The target is a bacterial YciI family protein with this sequence: MYLIDISIKSSDLSEAEQAKQLDAHRAWFAKYFQQGNFLLLGPYLDKARAGVIIAQADSREQLEQILAEDIYYPDLADYQIREFKAAMVAENIQQFQGA

The starting binder is a 126-residue nanobody (VHH): EVQLVESGGGLVQPGGSLRLSCAASGFDFSIYGMSWVRQAPGKGLEWIGRIYIFGGTNYNPSLKSLVTISRDNSKNTLYLQMNSLRAEDTATYYCARDNDLGFIPSRGPLDGLDYWGQGTTVTVSS

This is the structural model for those sequences.
């Protein structure tokens, strides 16, 4: 599994253009959540324009292909990726949507 | 232009039920979370709950047993079902677009609500 830390960089684009980018970004993580690659995601509460994704992919190469579809990839956001093993998973995790 | 228009408010007796609607236009409704908020006369804003793009919900614990939020993305419409209404549920009810998945640090449930409707008034009285 992968932890993905995304921080979107400052932009000189107009507010309208930035809103279009954000909508493309929203559609991107909705797509991969529906496909089962993104298992848990959301914005940080202490950092603007940043968030976390818990992801599953068959390989790091597949994960990079998924990231390449994000409007901010490769250089309009910082992507920090750590691979990890899900040693413990709570049965009630879905109860914490919005927590 | 983002527009949210609430409807379905009115006079209802105690113990009654009411379904409010919020018609959304000017944005892609299917990729945004949505919230319901209310304001009783002379009181502050009270967040009711939120619905995410795939239908997951999160409710104010004090209202959880009384309300149900749903959405129909094919109609760009958000719904609030209220049951067992009491006089203290008399309020103006607002829908709001939730930017919670994007860019604004949220410290409370009202943070990140970027566009609001004009509201619909619910009066619970005998």
């Amino acid at each position: 599994m992968y932890l993905i830390d995304i921080s979107i960089k400052s932009s000189d684009l107009s507010e309208a253009e930035q809103a279009k980018q954000l909508d493309a970004h929203r559609a991107w993580f909705a797509k991969y959540f529906q496909q089962g690659n993104f298992l848990l995601l959301g914005p940080y509460l202490d950092k603007a324009r940043a968030g976390v994704i818990i992801a599953q992919a068959d390989s790091r190469e597949q994960l990079e292909q998924i990231l390449a579809e994000d409007i901010y990839y490769p250089d309009l956001a910082d992507y920090q990726i750590r691979e990890f093993k899900a040693a413990m998973v709570a049965e009630n995790i879905q109860q914490f949507q919005g927590a | 232009e983002v527009q949210l228009v609430e409807s379905g408010g009115g006079l209802v007796q105690p113990g009654g039920s009411l379904r409010l609607s919020c018609a959304a236009s000017g944005f892609d409704f299917s990729i945004y979370g949505m919230s319901w908020v209310r304001q009783a006369p002379g009181k502050g804003l009270e967040w009711i709950g939120r619905i995410y793009i795939f239908g997951g919900t999160n409710y104010n614990p004090s209202l959880k047993s009384l309300v149900t939020i749903s959405r129909d993305n094919s109609k760009n419409t958000l719904y609030l079902q209220m049951n067992s209404l009491r006089a203290e549920d008399t309020a103006t009810y607002y829908c709001a677009r939730d930017n919670d998945l994007g860019f604004i640090p949220s410290r409370g449930p009202l943070d990140g609500l970027d566009y609001w409707g004009q509201g619909t008034t619910v009066t619970v009285s005998s």

Numbering runs sequentially along each chain, not by an antibody scheme. The site on the target comprises a helical face from Leu22 to Gln34, a strand and loop from Leu41 to Arg49, the strand residue Ile8, and the tail around Gln97. The nanobody's CDR1 meets the helix at Asp23 and Arg26, CDR2 covers the far end of that helix and the tail, and CDR3 reaches from the helix to the loop.

Structures and outcomes here are all computed by structure prediction, with nothing measured in a lab. Each candidate is made from the best design so far, called the template, and compared with it.

For F54V + F103Y, predicted binding is lower. In CDR2, Phe54 lies against the target's Ala30, Phe33 and Gln34, whereas valine reaches only Phe33. In CDR3, Tyr103 keeps phenylalanine's contacts with target Ile8 and Arg49, gives up Leu22, and adds Pro43, Ala50 and a hydrogen bond to His25. The pair alone cannot tell us which replacement is responsible.

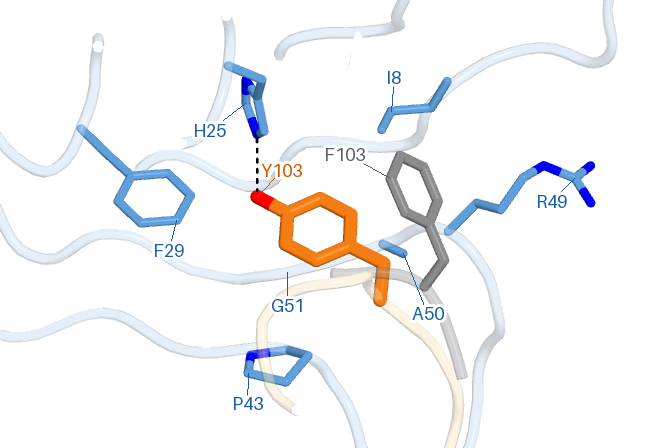
F103Y is shown with the old side chain in gray, the new one in orange, and target residues including Ile8, His25 and Arg49 in blue. In every panel, a dashed line is a polar contact in that particular model; a bond that most other predictions lack is treated as absent in the text.

F103G appears inconsequential for predicted binding. The ring's packing on target Ile8, Leu22 and Arg49 disappears, as does the backbone hydrogen bond to Arg49, and glycine only grazes the loop around Leu45. Binder Ile31 picks up target Ala27, but the contacts do not really explain why so much loss is tolerated. The template keeps Phe103.

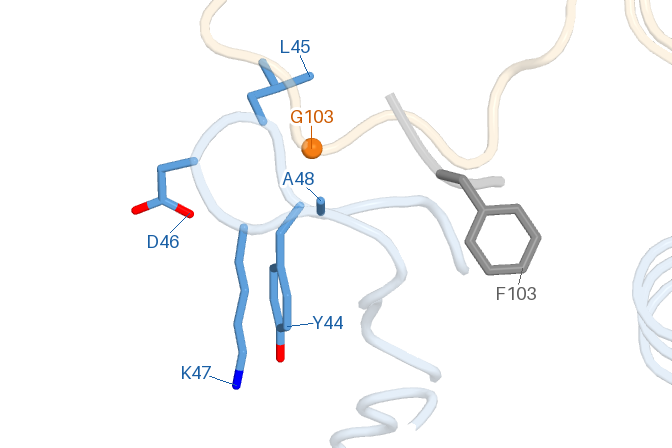
F103G is shown near target Tyr44 through Ala48, with the old binder laid onto the new pose.

Think of Y52E + R107P as a predicted downgrade to binding. Glutamate at CDR2 position 52 still touches target Gln97, as tyrosine does, while proline in CDR3 loses Arg107's faint contact with target Leu45 and Asp46. The cost could come from exchanging a ring for a charge, from constraining CDR3, or both.

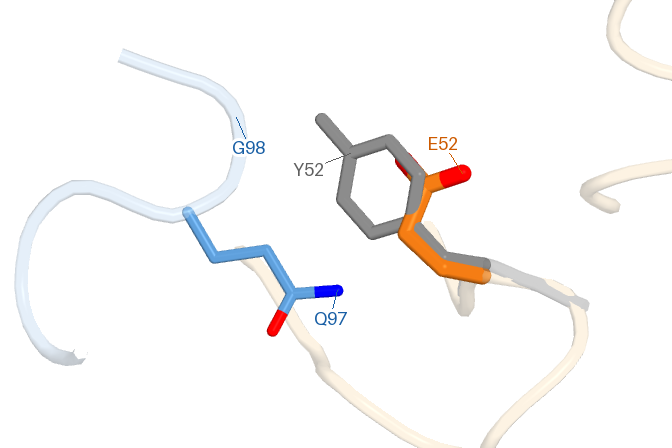
Y52E is shown beside target Gln97 and Gly98.

F54I is expected to weaken binding. Like valine earlier, isoleucine holds on to target Phe33 but loses Ala30 and Gln34. This time the replacement stands alone, suggesting that hydrophobicity is not enough and that this stretch of helix suits the reach of a flat ring.

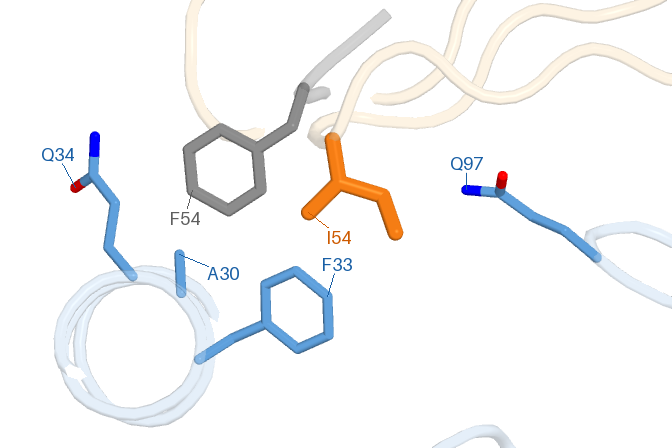
F54I is shown with target Ala30, Phe33, Gln34 and Gln97.

Following G102Q, predicted affinity is maintained. Gly102 in CDR3 only brushes target Leu22 and Arg26, while glutamine settles against Leu22. Ordering a flexible polar side chain may cost about what the contact earns, and the replacement is not carried forward.

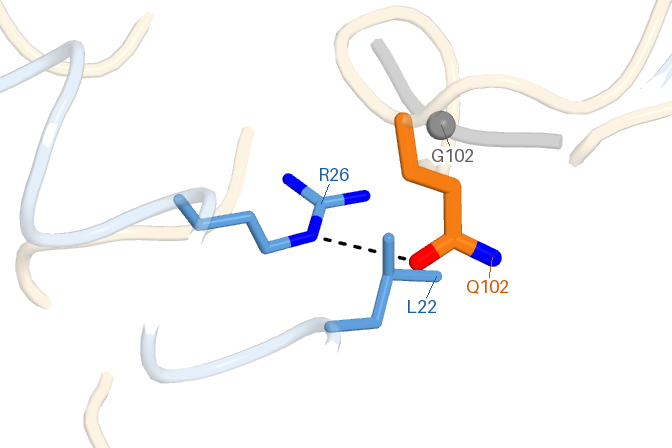
G102Q is shown next to target Leu22 and Arg26.

I31F yields a binder predicted to grip the target far less firmly. Ile31 in CDR1 rests on target Asp23 and Arg26, but with phenylalanine there is no reliable model of the complex. A plausible reading is that the ring is too bulky this close to the helix.

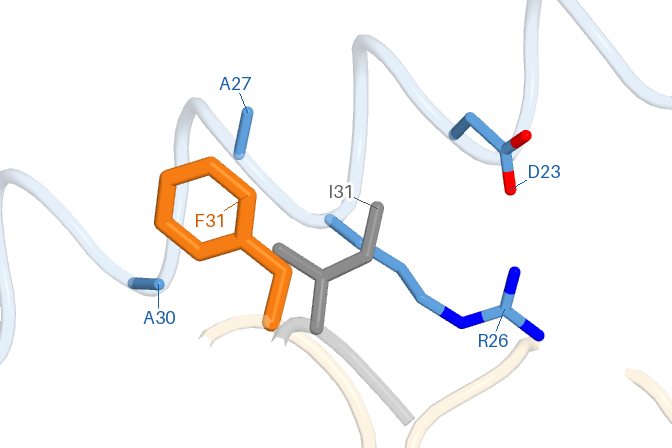
I31F is shown with target Asp23, Arg26, Ala27 and Ala30.

For Y52D, computed binding is lower. Tyrosine's packing against target Gln97 gives way to a hydrogen bond from aspartate. Together with the glutamate candidate, this hints that the tail prefers a broad surface to an acid, whose hydrogen bonds must compete with water.

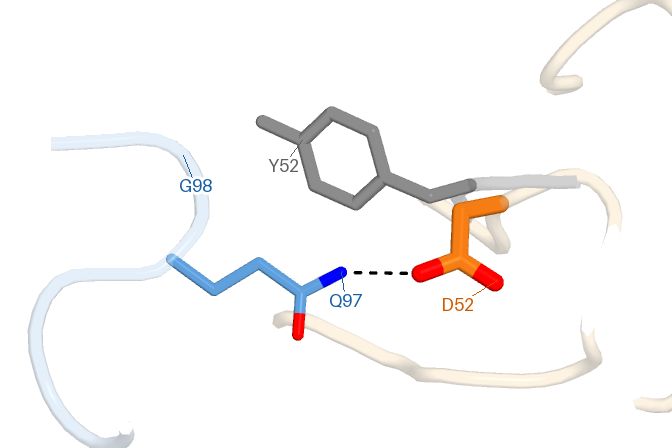
Y52D is shown beside target Gln97 and Gly98.

Y32R + D100Y appears highly detrimental to predicted binding. In the template, CDR1's Tyr32 lies against target Asp23 and Arg26 and hydrogen bonds to Asp23, while CDR3's Asp100 hardly reaches target Pro43. The candidate cannot be placed with confidence. Repulsion between the new arginine and target Arg26 is possible, but neither replacement is isolated.

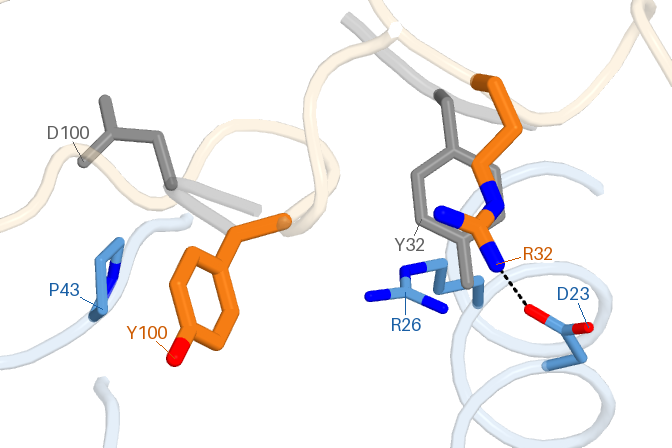
Y32R + D100Y is shown with target Asp23, Arg26 and Pro43.

Think of Y32D + P105W as a large downgrade in modelled binding. It removes the same tyrosine and puts a bulky indole where CDR3's Pro105 meets target Ala48. No dependable pose emerges, so there are no new contacts to help divide the blame.

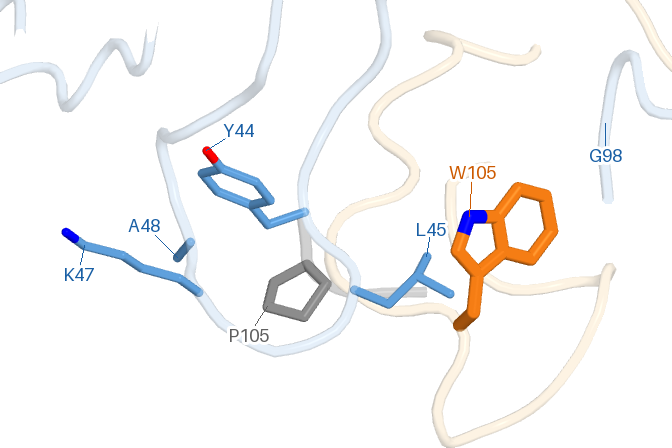
P105W is shown near target Tyr44, Leu45, Lys47 and Ala48, with the variant laid onto the earlier design's pose.

N99D is expected to improve binding. Asn99 in CDR3 hydrogen bonds to target Arg26, and aspartate turns that into a salt bridge with almost no change in shape, which probably explains the gain. Binder Ile31 also gains target Ala27, and binder Pro105 and Arg107 close in on target Leu45. This candidate becomes the template.

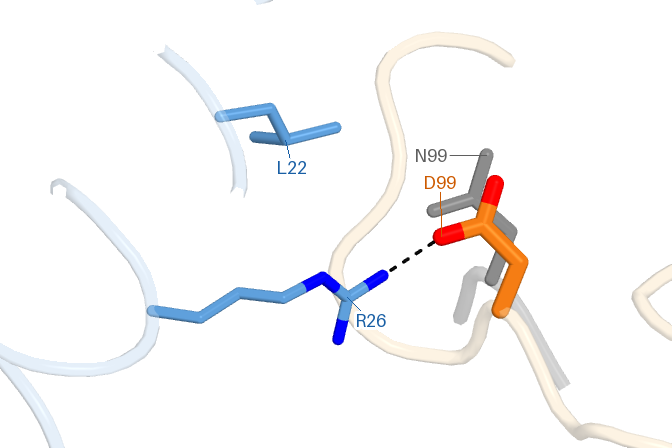
N99D is shown with target Leu22 and Arg26.

Following N58Y + F103G, predicted affinity decreases against the new template. Asn58 in CDR2 hydrogen bonds to the backbone of target Gln97, whereas tyrosine lies along Gln97, Gly98 and Ala99. Gly103 retains the backbone bond to target Arg49 but none of the ring's packing. F103G was neutral on the earlier template, so suspicion leans toward N58Y.

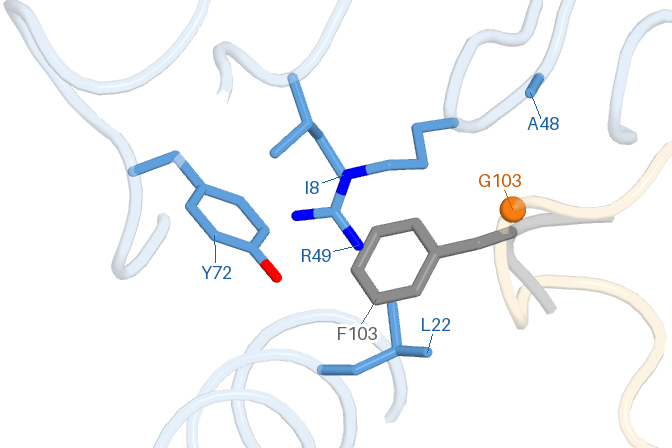
F103G is shown with target Ile8, Leu22, Ala48, Arg49 and Tyr72.

N58Y alone yields a binder predicted to hold the target less firmly. Tyrosine touches target Gly98 and Ala99 but forfeits the bond to Gln97. As in the preceding pair, binder Ile31 loses target Ala27 and binder Arg107 loses its packing on target Leu45. The larger side chain may nudge the whole nanobody off its seat.

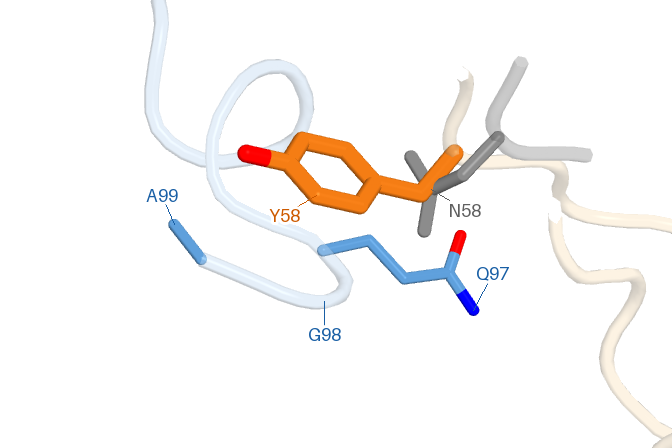
N58Y is shown beside target Gln97, Gly98 and Ala99.

For L101D + F103E, modelled binding is lower. Leu101 in CDR3 sits loosely by a largely nonpolar target patch including Phe29, Leu41 and Pro43, whereas aspartate forms a salt bridge with Arg26. Glu103 keeps target Ile8, Leu22 and the Arg49 backbone bond, and adds a hydrogen bond to His25. These polar gains may not repay stripping water from two carboxylates, and binder Asn58 also loses its bond to the tail.

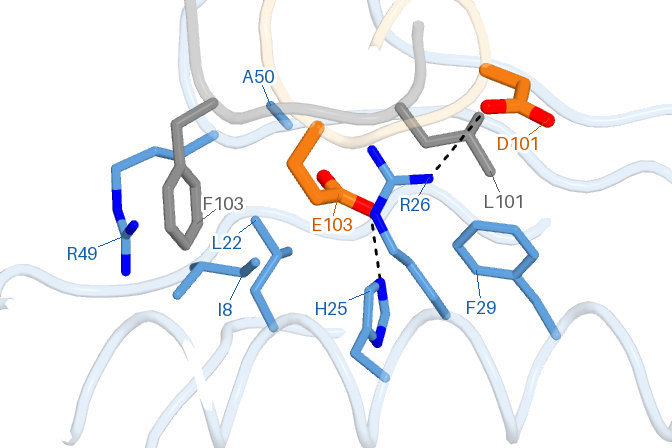
L101D + F103E is shown with target residues including Ile8, His25, Arg26 and Phe29.

Y52S + L101Q appears severely detrimental to computed binding. Serine removes the ring that meets target Gln97, and glutamine brings a polar amide toward the target's Phe29 patch. The complex has no trustworthy pose, perhaps because two separate parts of the interface weaken at once.

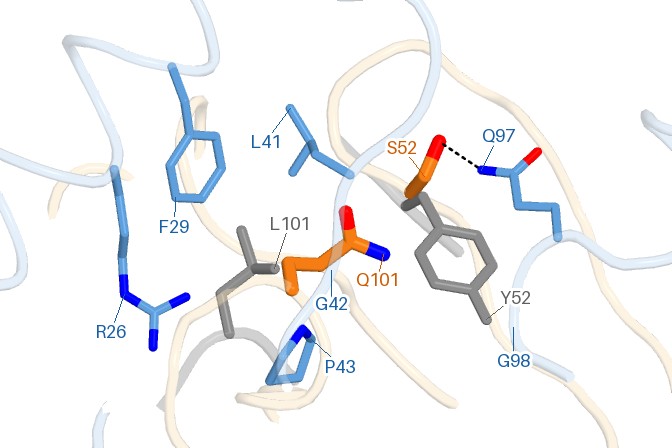
Y52S + L101Q is shown with target residues including Phe29, Leu41, Pro43 and Gln97.

Think of Y32D by itself as a large predicted downgrade. Again the binder finds no convincing placement, so this replacement suffices without P105W. Aspartate likely cannot reproduce tyrosine's packing on target Asp23 and Arg26, and it would bring a like charge toward Asp23.

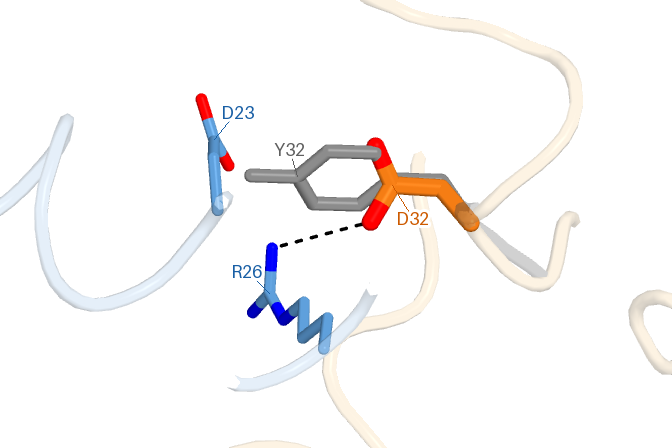
Y32D is shown with target Asp23 and Arg26.

F103V is expected to weaken binding. Valine keeps target Leu22 but loses Ile8 and Arg49, including the backbone hydrogen bond. Since glycine was tolerated in the starting design, lost bulk is an incomplete explanation. Valine's branching may hinder the loop from adapting, or the template with Asp99 may depend more on the ring.

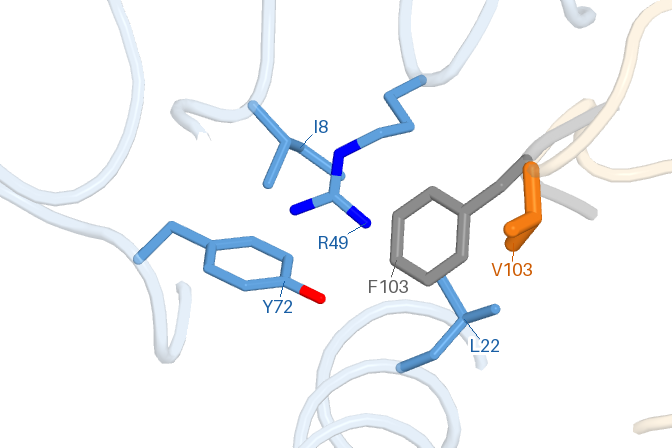
F103V is shown with target Ile8, Leu22, Arg49 and Tyr72.

Following I31L + Y52F, predicted affinity increases. Leu31 touches the same target residues as isoleucine: Asp23, Arg26 and Ala27. Phe52 keeps target Gln97 and adds Gly98, although binder Ile53 lets go of target Ala30. Both replacements are conservative and may refine the fit, but their shares cannot be separated. Both enter the template.

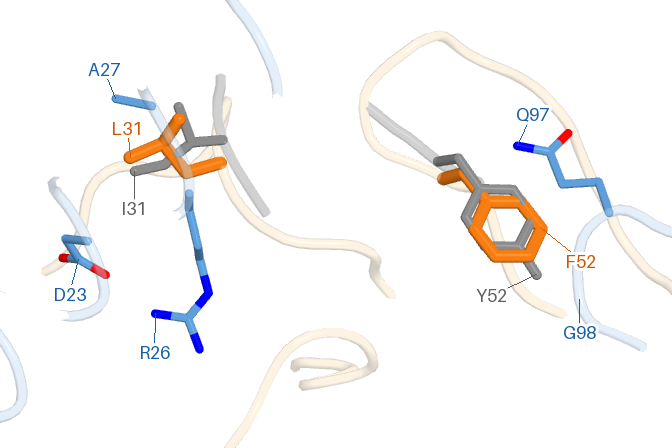
I31L + Y52F is shown with target Asp23, Arg26, Ala27, Gln97 and Gly98.

L101F + S106A yields a binder predicted to grip more firmly still. In this template Leu101 packs against target Phe29 alone, while phenylalanine extends across Leu41, Gly42 and Pro43 as well. CDR3 position 106 only skims target Leu45 as either serine or alanine. Better filling of the nonpolar patch is a reasonable inference, though no candidate isolates it, and the pair is carried forward together.

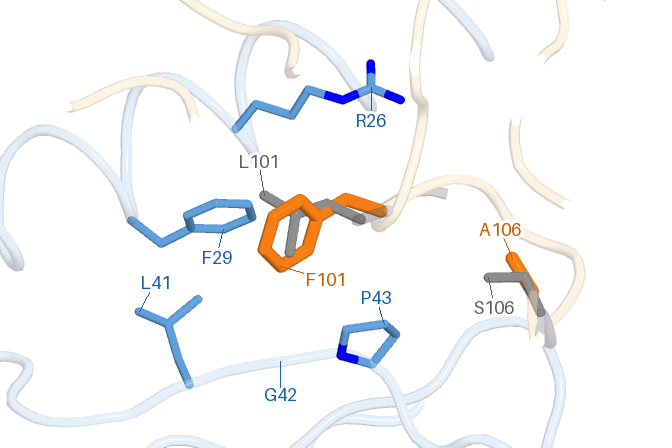
L101F + S106A is shown with target Arg26, Phe29, Leu41, Gly42 and Pro43.

For Y32K + F52V, predicted binding is far lower. The template's Tyr32 hydrogen bonds to both target Asp23 and Arg26, and its Phe52 covers target Gln97 and Gly98. With both rings gone, no reliable pose remains. This matches the other candidates lacking Tyr32, although valine may contribute.

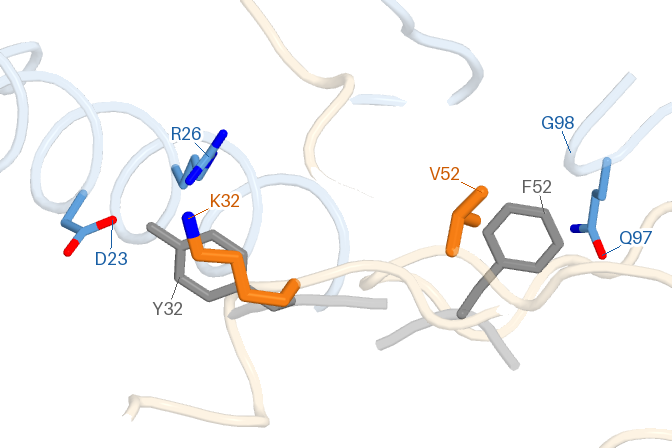
Y32K + F52V is shown with target Asp23, Arg26, Gln97 and Gly98.

The best design overall carries I31L + Y52F + N99D + L101F + S106A. Its interface is modelled with confidence, and it is predicted to bind far better than the start.

Its sequence is: EVQLVESGGGLVQPGGSLRLSCAASGFDFSLYGMSWVRQAPGKGLEWIGRIFIFGGTNYNPSLKSLVTISRDNSKNTLYLQMNSLRAEDTATYYCARDDDFGFIPARGPLDGLDYWGQGTTVTVSS

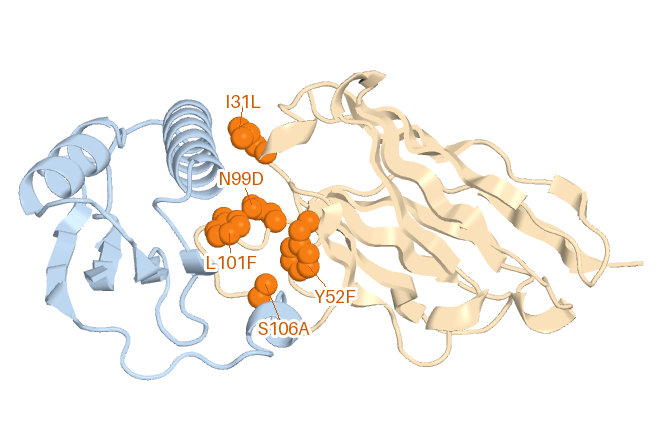
The whole final complex is shown with the target in pale blue, the binder in pale orange, and the side chains that differ from the start as orange spheres.

The predictions favor a binder built around target Asp23 and Arg26, with tyrosine at binder position 32 for packing and hydrogen bonds, an aliphatic residue such as leucine at 31, and aspartate at 99 for the salt bridge. Around that center they favor phenylalanine at 54 for the helix near target Phe33, at 101 for the patch by target Phe29, and at 52 for the tail, though the last two were tested only in pairs. A small, hydrogen-bonding Asn58 also suits the tail. Binder Phe103 is a sensible default against target Ile8, Leu22 and Arg49, even though glycine is tolerated in one background.

The predictions argue most strongly against a charged residue at binder position 32 or a bulky ring at 31. They also disfavor acids at 52, smaller branched side chains at 54, tyrosine at 58, valine at 103 and, on paired evidence only, polar residues at 101. Extra contacts are no guarantee on this target, where the predicted gains come from modest replacements that keep the main interactions and refine their charge or shape.